The target is an iron-sulfur cluster assembly protein from Candidatus Midichloriaceae.

Target sequence: MDLKDFIPQNSGEIFKDFTKEQISSINKIDNIRDKVIAILKLIYDPEISVNIWDLGLIYNIDISKKNIINIKMTLTSPTCPVADAIPQEIKTKIKSIITEAKEVNVELVWKPKWDKSMMTEEAKFILDLF

Starting nanobody (VHH), numbered sequentially along the chain: QVQLVESGGGLVQAGGSLRLSCAASERSDSIHAMGWFRQAPGKEREFVAAINRSGDKTDYADSVKGRFTISRDNNKNTISLQMNSLKPEDTAVYYCAAAVKVIDGGQPIFKVHWGQGTQVTVSS

Here is the predicted structure of the unmutated complex.
């Protein structure tokens, strides 16, 4: 599978807006943690075109009793110039959809180093890496 | 849109065999891999077996290696799962899965399409 088949041809439109149906489905979820996970499953890595949850890029989600959301995550490549946009996209989508969130912090970490074994079985199946 | 229709589930005694089949609809050219997942009561859905479009690459969960065989009919876009030496632990709903490329907001994404599932029950 050629990675360039996953890279968008227009660098100005890296991330899409969620549909009203997607937002409605998220808002029917009973707890904040599951809402956050549902949002992460809709955010796609711009190089690989698989969602960042199934790629195994999310290392930790911590939600305080005051609804402060802290996410630790990594990237598949530290050298990609569009990679800085993923943490901001996460913050933007969570703040706009989960109105009870008081604060959203997303921290890029590089340890442990991401590798393909961190992907879910679904992502490995999607990418034909079995 | 892709539709997946499973068949071949049922009740069988331990040590027995079953063969599952899954047929994909006429939009099969967007499918680059097919496979089987299963879900037992109270557990998460787990991978069972996969086969790529050409049929020359397969993979299996460790728990089924040597007992299950996935195969593909190249002309009908149908996969089969031959399940031998069945154990009560194999009891689950078996879901056909297709890895597809779709265009969403002008950008290609990759996702899984699922069948409705077929029940396999292995009695002791």
């Amino acid at each position: 599978m050629d990675l360039k088949d996953f890279i968008p041809q227009n660098s100005g439109e890296i991330f899409k807006d969620f549909t009203k149906e997607q937002i409605s489905s998220i808002n029917k979820i009973d707890n904040i943690r599951d809402k956050v996970i549902a949002i992460l499953k809709l955010i796609y890595d711009p190089e690989i075109s698989v969602n960042i949850w199934d790629l195994g890029l999310i290392y930790n989600i911590d939600i305080s009793k005051k609804n402060i959301i802290n996410i630790k995550m990594t990237l598949t490549s530290p050298t990609c110039p569009v990679a800085d946009a993923i943490p901001q996209e996460i913050k933007t989508k969570i703040k706009s959809i989960i109105t009870e969130a008081k604060e959203v912090n997303v921290e890029l970490v590089w340890k442990p180093k991401w590798d393909k074994s961190m992907m879910t079985e679904e992502a490995k199946f999607i990418l034909d890496l079995f | 849109q892709v539709q997946l229709v499973e068949s071949g589930g049922g009740l069988v005694q331990a040590g027995g065999s079953l063969r599952l089949s899954c047929a994909a609809s006429e939009r099969s050219d967007s499918i680059h891999a097919m496979g089987w997942f299963r879900q037992a009561p109270g557990k998460e859905r787990e991978f069972v077996a996969a086969i790529n479009r050409s049929g020359d690459k397969t993979d299996y969960a460790d728990s089924v290696k040597g007992r299950f065989t996935i195969s593909r009919d190249n002309n009908k876009n149908t996969i089969s799962l031959q399940m031998n030496s069945l154990k009560p632990e194999d009891t689950a709903v078996y879901y056909c899965a297709a890895a597809v490329k779709v265009i969403d907001g002008g950008q290609p994404i990759f996702k899984v399409h699922w069948g409705q599932g077929t029940q396999v029950t292995v009695s002791s």

All structures and binding effects described here are computed predictions, not experimental findings.

The first mutant, I109Q+V112I, alters CDR3, where I109 rests against target Y44 and V112 against target E122, F125 and I126. In the model, the pair appears to improve binding, and this mutant becomes the current lead. Both new residues keep the old partners, and binder P108 now also leans on target S49. Isoleucine may fill the space beside this target helix better than valine, although the effects of the two swaps cannot be separated.

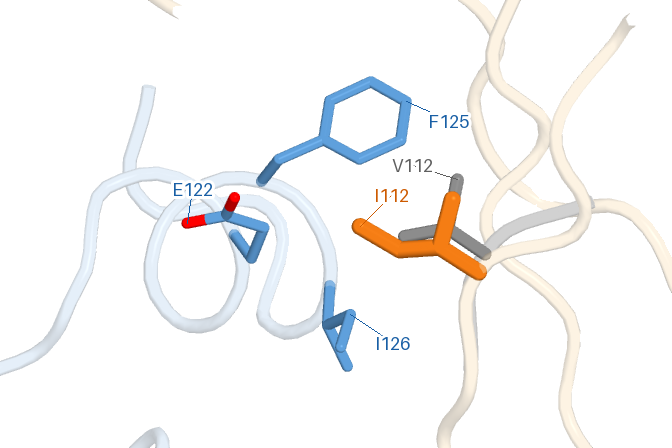
V112I beside target E122, F125 and I126, with the old side chain in gray, the new one in orange and target residues in blue. These views use one predicted model apiece and draw its polar contacts as dashes; the text counts only contacts that most of the models share.

In N52I+I112F, N52 of CDR2 only grazes target D128 and F130, while I112 sits against target E122, F125 and I126. The swaps are predicted to make the binder bind far worse. No reliable placement on the target is found. A phenylalanine ring may be too bulky at 112, but the loss of polar N52 could also matter.

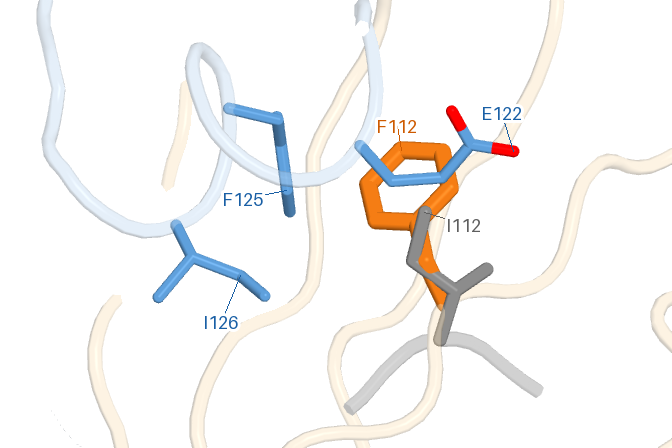
I112F with target E122, F125 and I126.

A33I+G35V enlarges two CDR1 residues: A33, which contacts target F130, and G35, which skims target F125. Carrying these swaps, the binder is expected to attach far less firmly, and the complex cannot be modelled with confidence. Two β-branched side chains probably crowd the space that receives the target's aromatic rings.

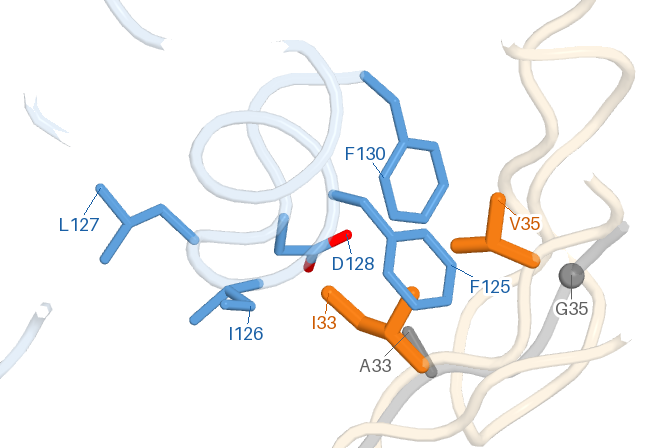
The A33I+G35V mutant laid onto the earlier design's pose, with target F125, I126, L127, D128 and F130.

D104W+K111W replaces two charged CDR3 residues. In the current lead's model, D104 lies in marginal contact with target K16, and K111 rests on target Y44. The swaps appear to impair predicted binding severely, leaving no dependable binding mode. The tryptophans may be hard to accommodate, and the first removes a negative charge near the target lysine.

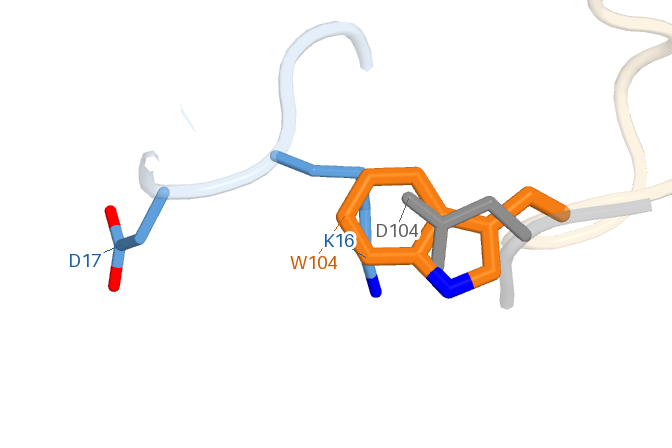
D104W, from the mutant laid onto the earlier design's pose, with target K16 and D17.

A33P+K57R changes A33, which lies against target F130, and K57 of CDR2, which hydrogen-bonds to the backbone of target D128. The pair makes the binder bind far better in the prediction, and both swaps enter the current lead. P33 reaches target F125 and D128 as well as F130, while R57 forms a salt bridge with D128 and a hydrogen bond to the F130 backbone. The compact proline ring and the charge pairing plausibly outweigh what is lost: the hydrogen bond from binder H32 to the target I126 backbone, and the contacts of binder F37 and W114 with target E121 and E122, respectively.

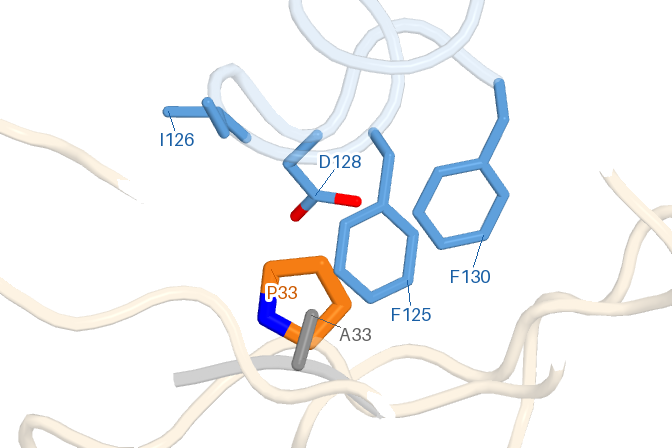
A33P with target F125, I126, D128 and F130.

P33N+R57S revisits these positions, replacing the proline that meets target F125, D128 and F130 and the arginine that engages D128 and F130. With these swaps, the binder is predicted to attach less firmly. N33 hydrogen-bonds to the backbone of target F125 and I126 and still contacts both phenylalanines, but S57 merely brushes target L129. Binder F47 gains a backbone hydrogen bond to target E121, while F37 loses target E122 and F110 loses its packing against target S49 and V50. The new hydrogen bonds apparently do not repay the lost salt bridge and packing.

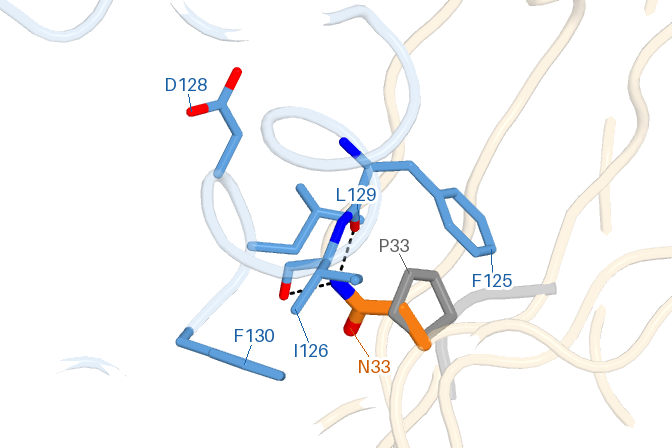
P33N with target F125, I126, D128, L129 and F130.

R57Y+I112D exchanges the arginine paired with target D128 and the isoleucine seated on target E122, F125 and I126. The swaps appear to impair modelled binding greatly, and the binder's position becomes uncertain. Tyrosine cannot form the salt bridge, and aspartate would bring a negative charge next to target E122 and two hydrophobic side chains. Either change could be responsible.

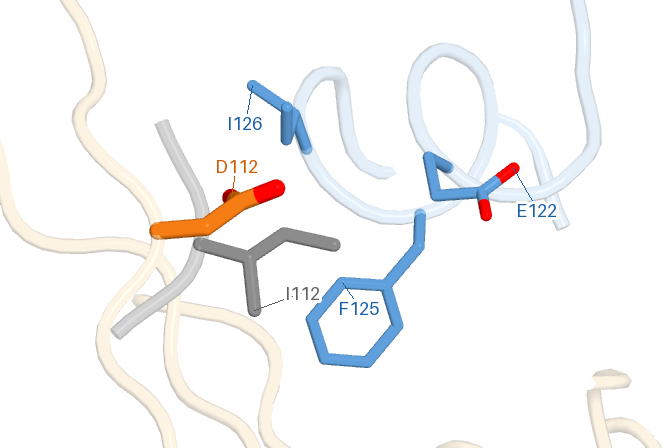
I112D, from the mutant laid onto the earlier design's pose, with target E122, F125 and I126.

I51Q+D59L falls in CDR2, where I51 lightly touches target F130 and D59 lies firmly against it. These swaps make the binder's predicted binding much worse. Both new residues only skim target L129, and binder F37 loses target E122. The support for F130 seems to be disturbed, perhaps partly because position 51 usually faces the nanobody core, where glutamine is a poor fit.

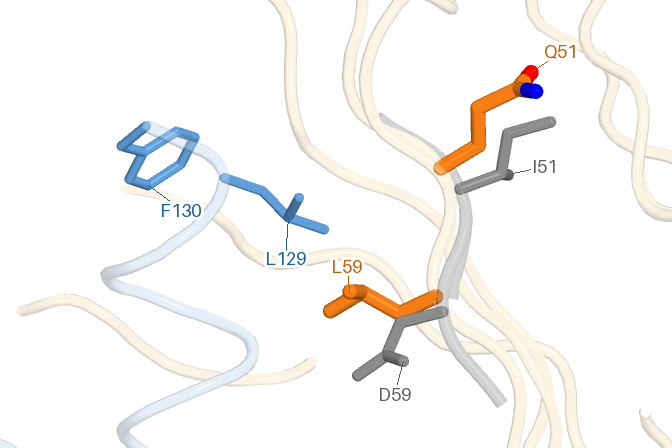
D59L and I51Q with target L129 and F130.

D104T+I112L replaces D104, which here forms a salt bridge with target K16, and I112, which contacts target E122, F125 and I126. Carrying the pair, the binder is expected to attach much less firmly, and no trustworthy complex emerges. Threonine gives up the charge pairing. Leucine matches isoleucine in size but branches differently, so shape at 112 may also contribute.

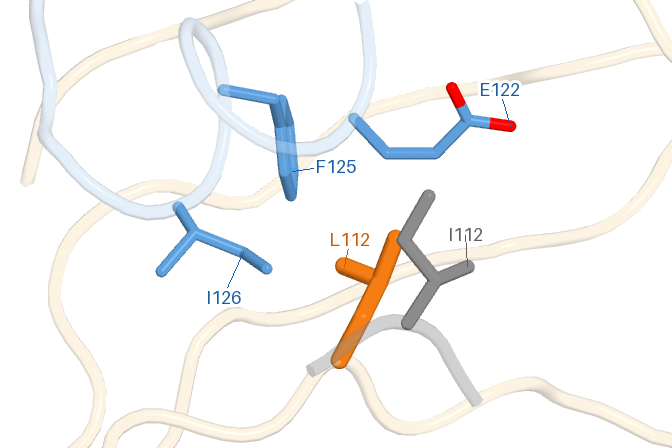
I112L with target E122, F125 and I126.

Q107K+K111V alters two CDR3 residues with only slight contacts in the current lead, Q107 with target I14 and K111 with target Y44 and I126. The pair appears to impair predicted binding sharply. Yet K107 hydrogen-bonds to the backbone of target E13, and V111 settles against Y44. These contacts do not explain the decline.

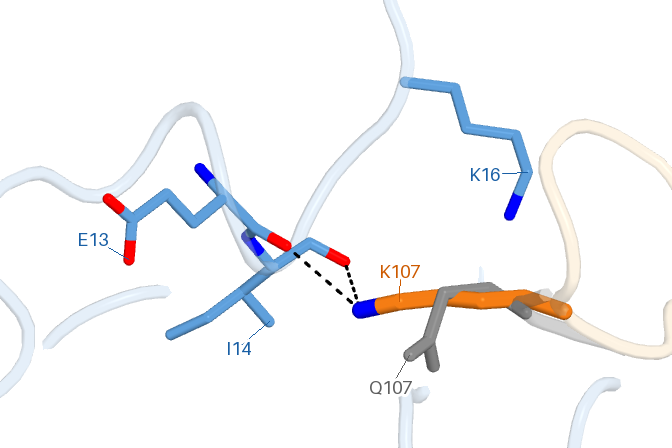
Q107K with target E13, I14 and K16.

In A98W+Q109L, also in CDR3, A98 is at the fringe of target F125 and Q109 rests on target Y44. The swaps are predicted to make the binder bind far worse. W98 still only grazes F125, and L109 keeps Y44, so the contacts offer no explanation. Isoleucine at 109 is compatible with a bound model in the starting design, which suggests that bulk at 98 may be the greater problem.

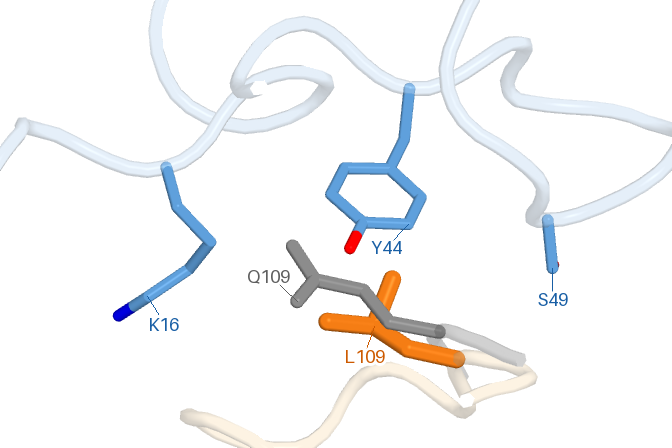
Q109L with target K16, Y44 and S49.

A50G+D59F changes the CDR2 surface where A50 meets target F125 and F130 and D59 meets F130. The binder carrying them is predicted to attach less firmly. G50 makes no consistent target contact, while F59 lies against D128 and F130. Binder F47 picks up both target phenylalanines and a backbone hydrogen bond to target E121, but P33 and R57 lose their hold on F130. The rearranged packing seems an incomplete substitute for the original fit.

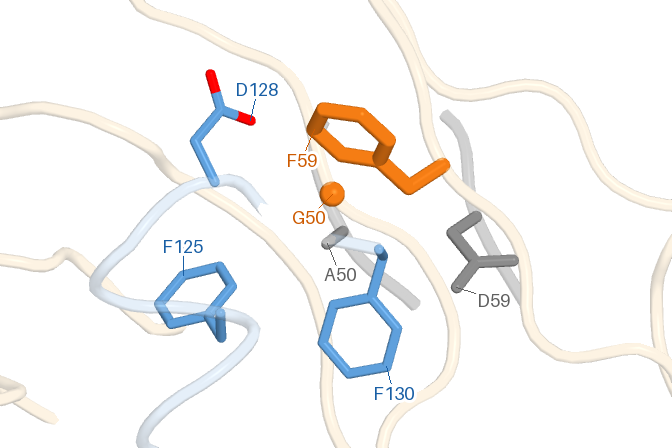
D59F and A50G with target F125, D128 and F130.

A97R+A98I enlarges adjacent alanines at the base of CDR3, of which A97 sits against target F125 and A98 just reaches it. In the model, the pair appears to impair binding severely, with no well-defined complex. Arginine at 97 would probably put a long, charged side chain where the F125 ring lies, and isoleucine may add to the crowding.

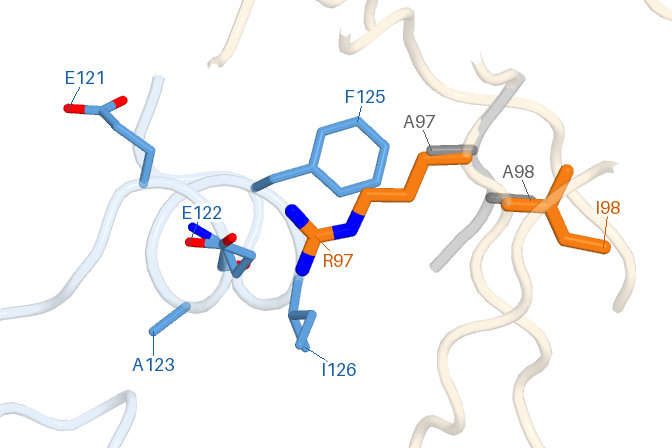
The A97R+A98I mutant laid onto the earlier design's pose, with target E121, E122, A123, F125 and I126.

A99V+I112M replaces A99 of CDR3, which contacts target I126, and I112, which spans target E122, F125 and I126. The swaps make the binder bind much worse by prediction. M112 keeps the same partners, V99 meets F125 instead of I126, and binder N52 gains target F130. Elsewhere in CDR3, D104 loses its salt bridge with target K16, P108 its backbone hydrogen bond to target S49, and Q109 its contact with target Y44. Altered packing at the base of the loop may displace its tip.

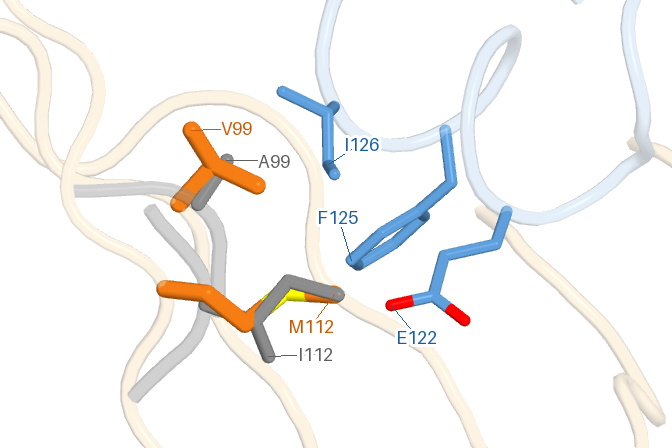
I112M and A99V, with the old binder laid onto the new pose, beside target E122, F125 and I126.

T58Y+F110K involves T58 of CDR2, in faint contact with target F130, and F110 of CDR3, which touches target S49, V50 and I126 and shares a backbone-to-backbone hydrogen bond with S49. Carrying these swaps, the binder is expected to attach more firmly, and the mutant becomes the current lead. Y58 remains peripheral. K110 gives up V50 but keeps the hydrogen bond and the contacts with S49 and I126, while binder Q107 gains a hydrogen bond to the target I14 backbone. The aliphatic stem of lysine seems able to stand in for the ring, though neither swap can be credited alone.

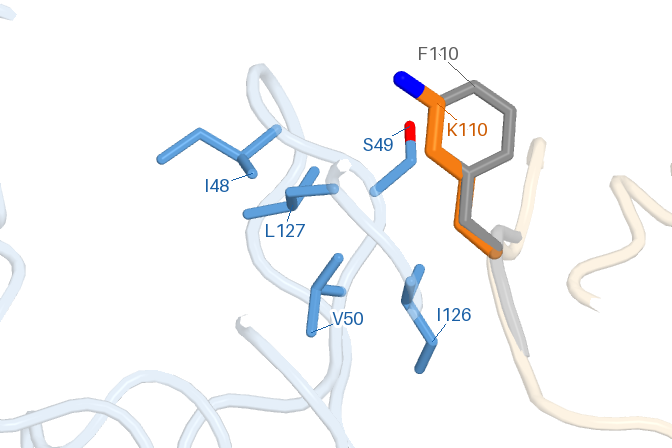
F110K with target I48, S49, V50, I126 and L127.

A97K+K110R changes the alanine against target F125 and the lysine that engages target S49 and I126. The pair appears to impair predicted binding greatly, and the model cannot place the binder reliably. Arginine preserves the charge at 110, so the likelier cause is a long, charged side chain at 97, as in A97R+A98I.

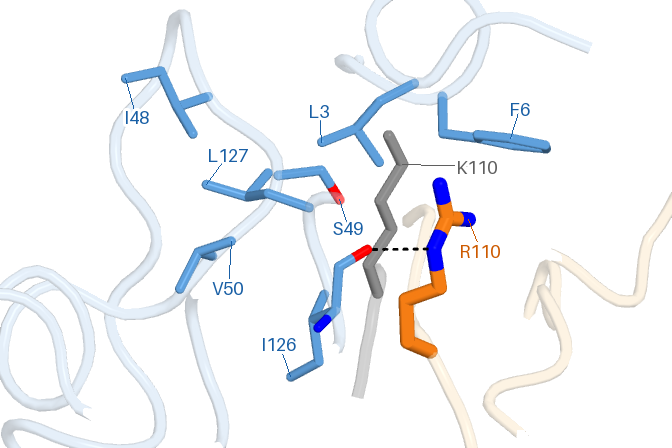
K110R with target L3, F6, I48, S49, V50, I126 and L127.

P33G+A97M replaces P33, which meets target F125, D128 and F130, together with A97, another partner of F125. These swaps are predicted to make the binder bind far worse, and no convincing bound arrangement results. Glycine removes the proline's packing surface and rigidity. Methionine is uncharged, so any harm it does at 97 probably comes from its size.

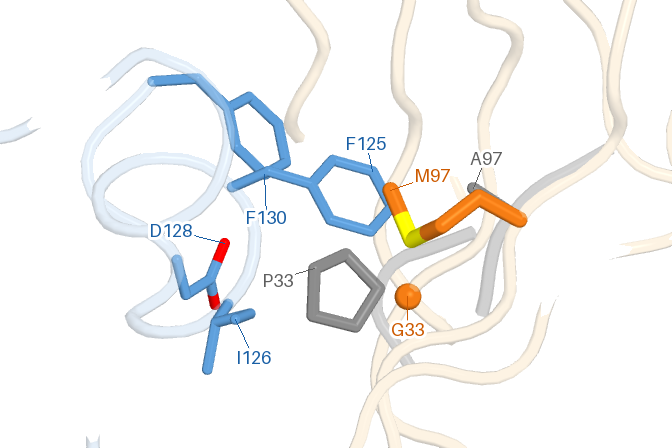
The P33G+A97M mutant laid onto the earlier design's pose, with target F125, I126, D128 and F130.

D59I+A97R changes D59, which lies against target F130, and A97, which lies against target F125. Carrying the pair, the binder is expected to attach far less firmly, without a confidently modelled complex. Every enlargement of A97 shares this result, pointing to limited room beside F125, although isoleucine at 59 may contribute.

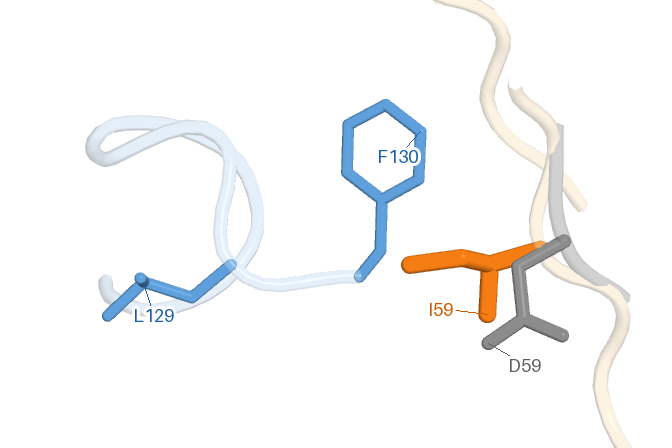
D59I, from the mutant laid onto the earlier design's pose, with target L129 and F130.

The best design overall carries A33P+K57R+T58Y+I109Q+F110K+V112I. It is predicted to bind far better than the starting nanobody, with a confidently modelled interface.

Final sequence: QVQLVESGGGLVQAGGSLRLSCAASERSDSIHPMGWFRQAPGKEREFVAAINRSGDRYDYADSVKGRFTISRDNNKNTISLQMNSLKPEDTAVYYCAAAVKVIDGGQPQKKIHWGQGTQVTVSS

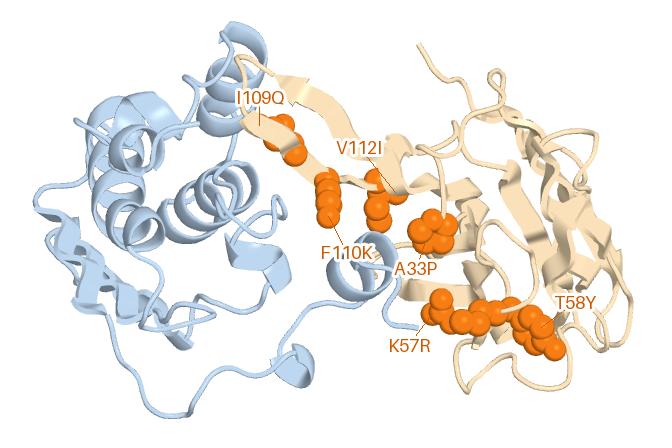
The whole final complex, with the target in pale blue, the binder in pale orange and side chains that differ from the start as orange spheres.

The predictions favor a binder that fits closely around the target's C-terminal stretch, especially F125, I126 and F130. Compact side chains at binder P33, A50, A97 and A99 leave room for these residues while still touching them. I112 supplies a branched hydrophobic surface against the target helix, and framework F37 and F47 meet target E122 and E121, respectively. Arginine is favored at 57, where it pairs with target D128 and hydrogen-bonds to the nearby backbone, and aspartate is favored at 59, against F130.

The predictions also favor a CDR3 that reaches the neighbouring target loops. D104 pairs with target K16, Q107 hydrogen-bonds to the target I14 backbone, Q109 rests on target Y44, and the backbones of P108 and K110 hydrogen-bond to target S49. Position 110 does not need an aromatic ring.

Because every swap is tested in a pair, individual assignments remain inferences. With that limit, the predictions argue against enlarging binder positions 97 to 99, trimming P33 or A50 to glycine, removing the charges at 57 and 104, placing hydrophobic residues at 59, or replacing I112 with an aromatic, acidic or differently shaped aliphatic side chain.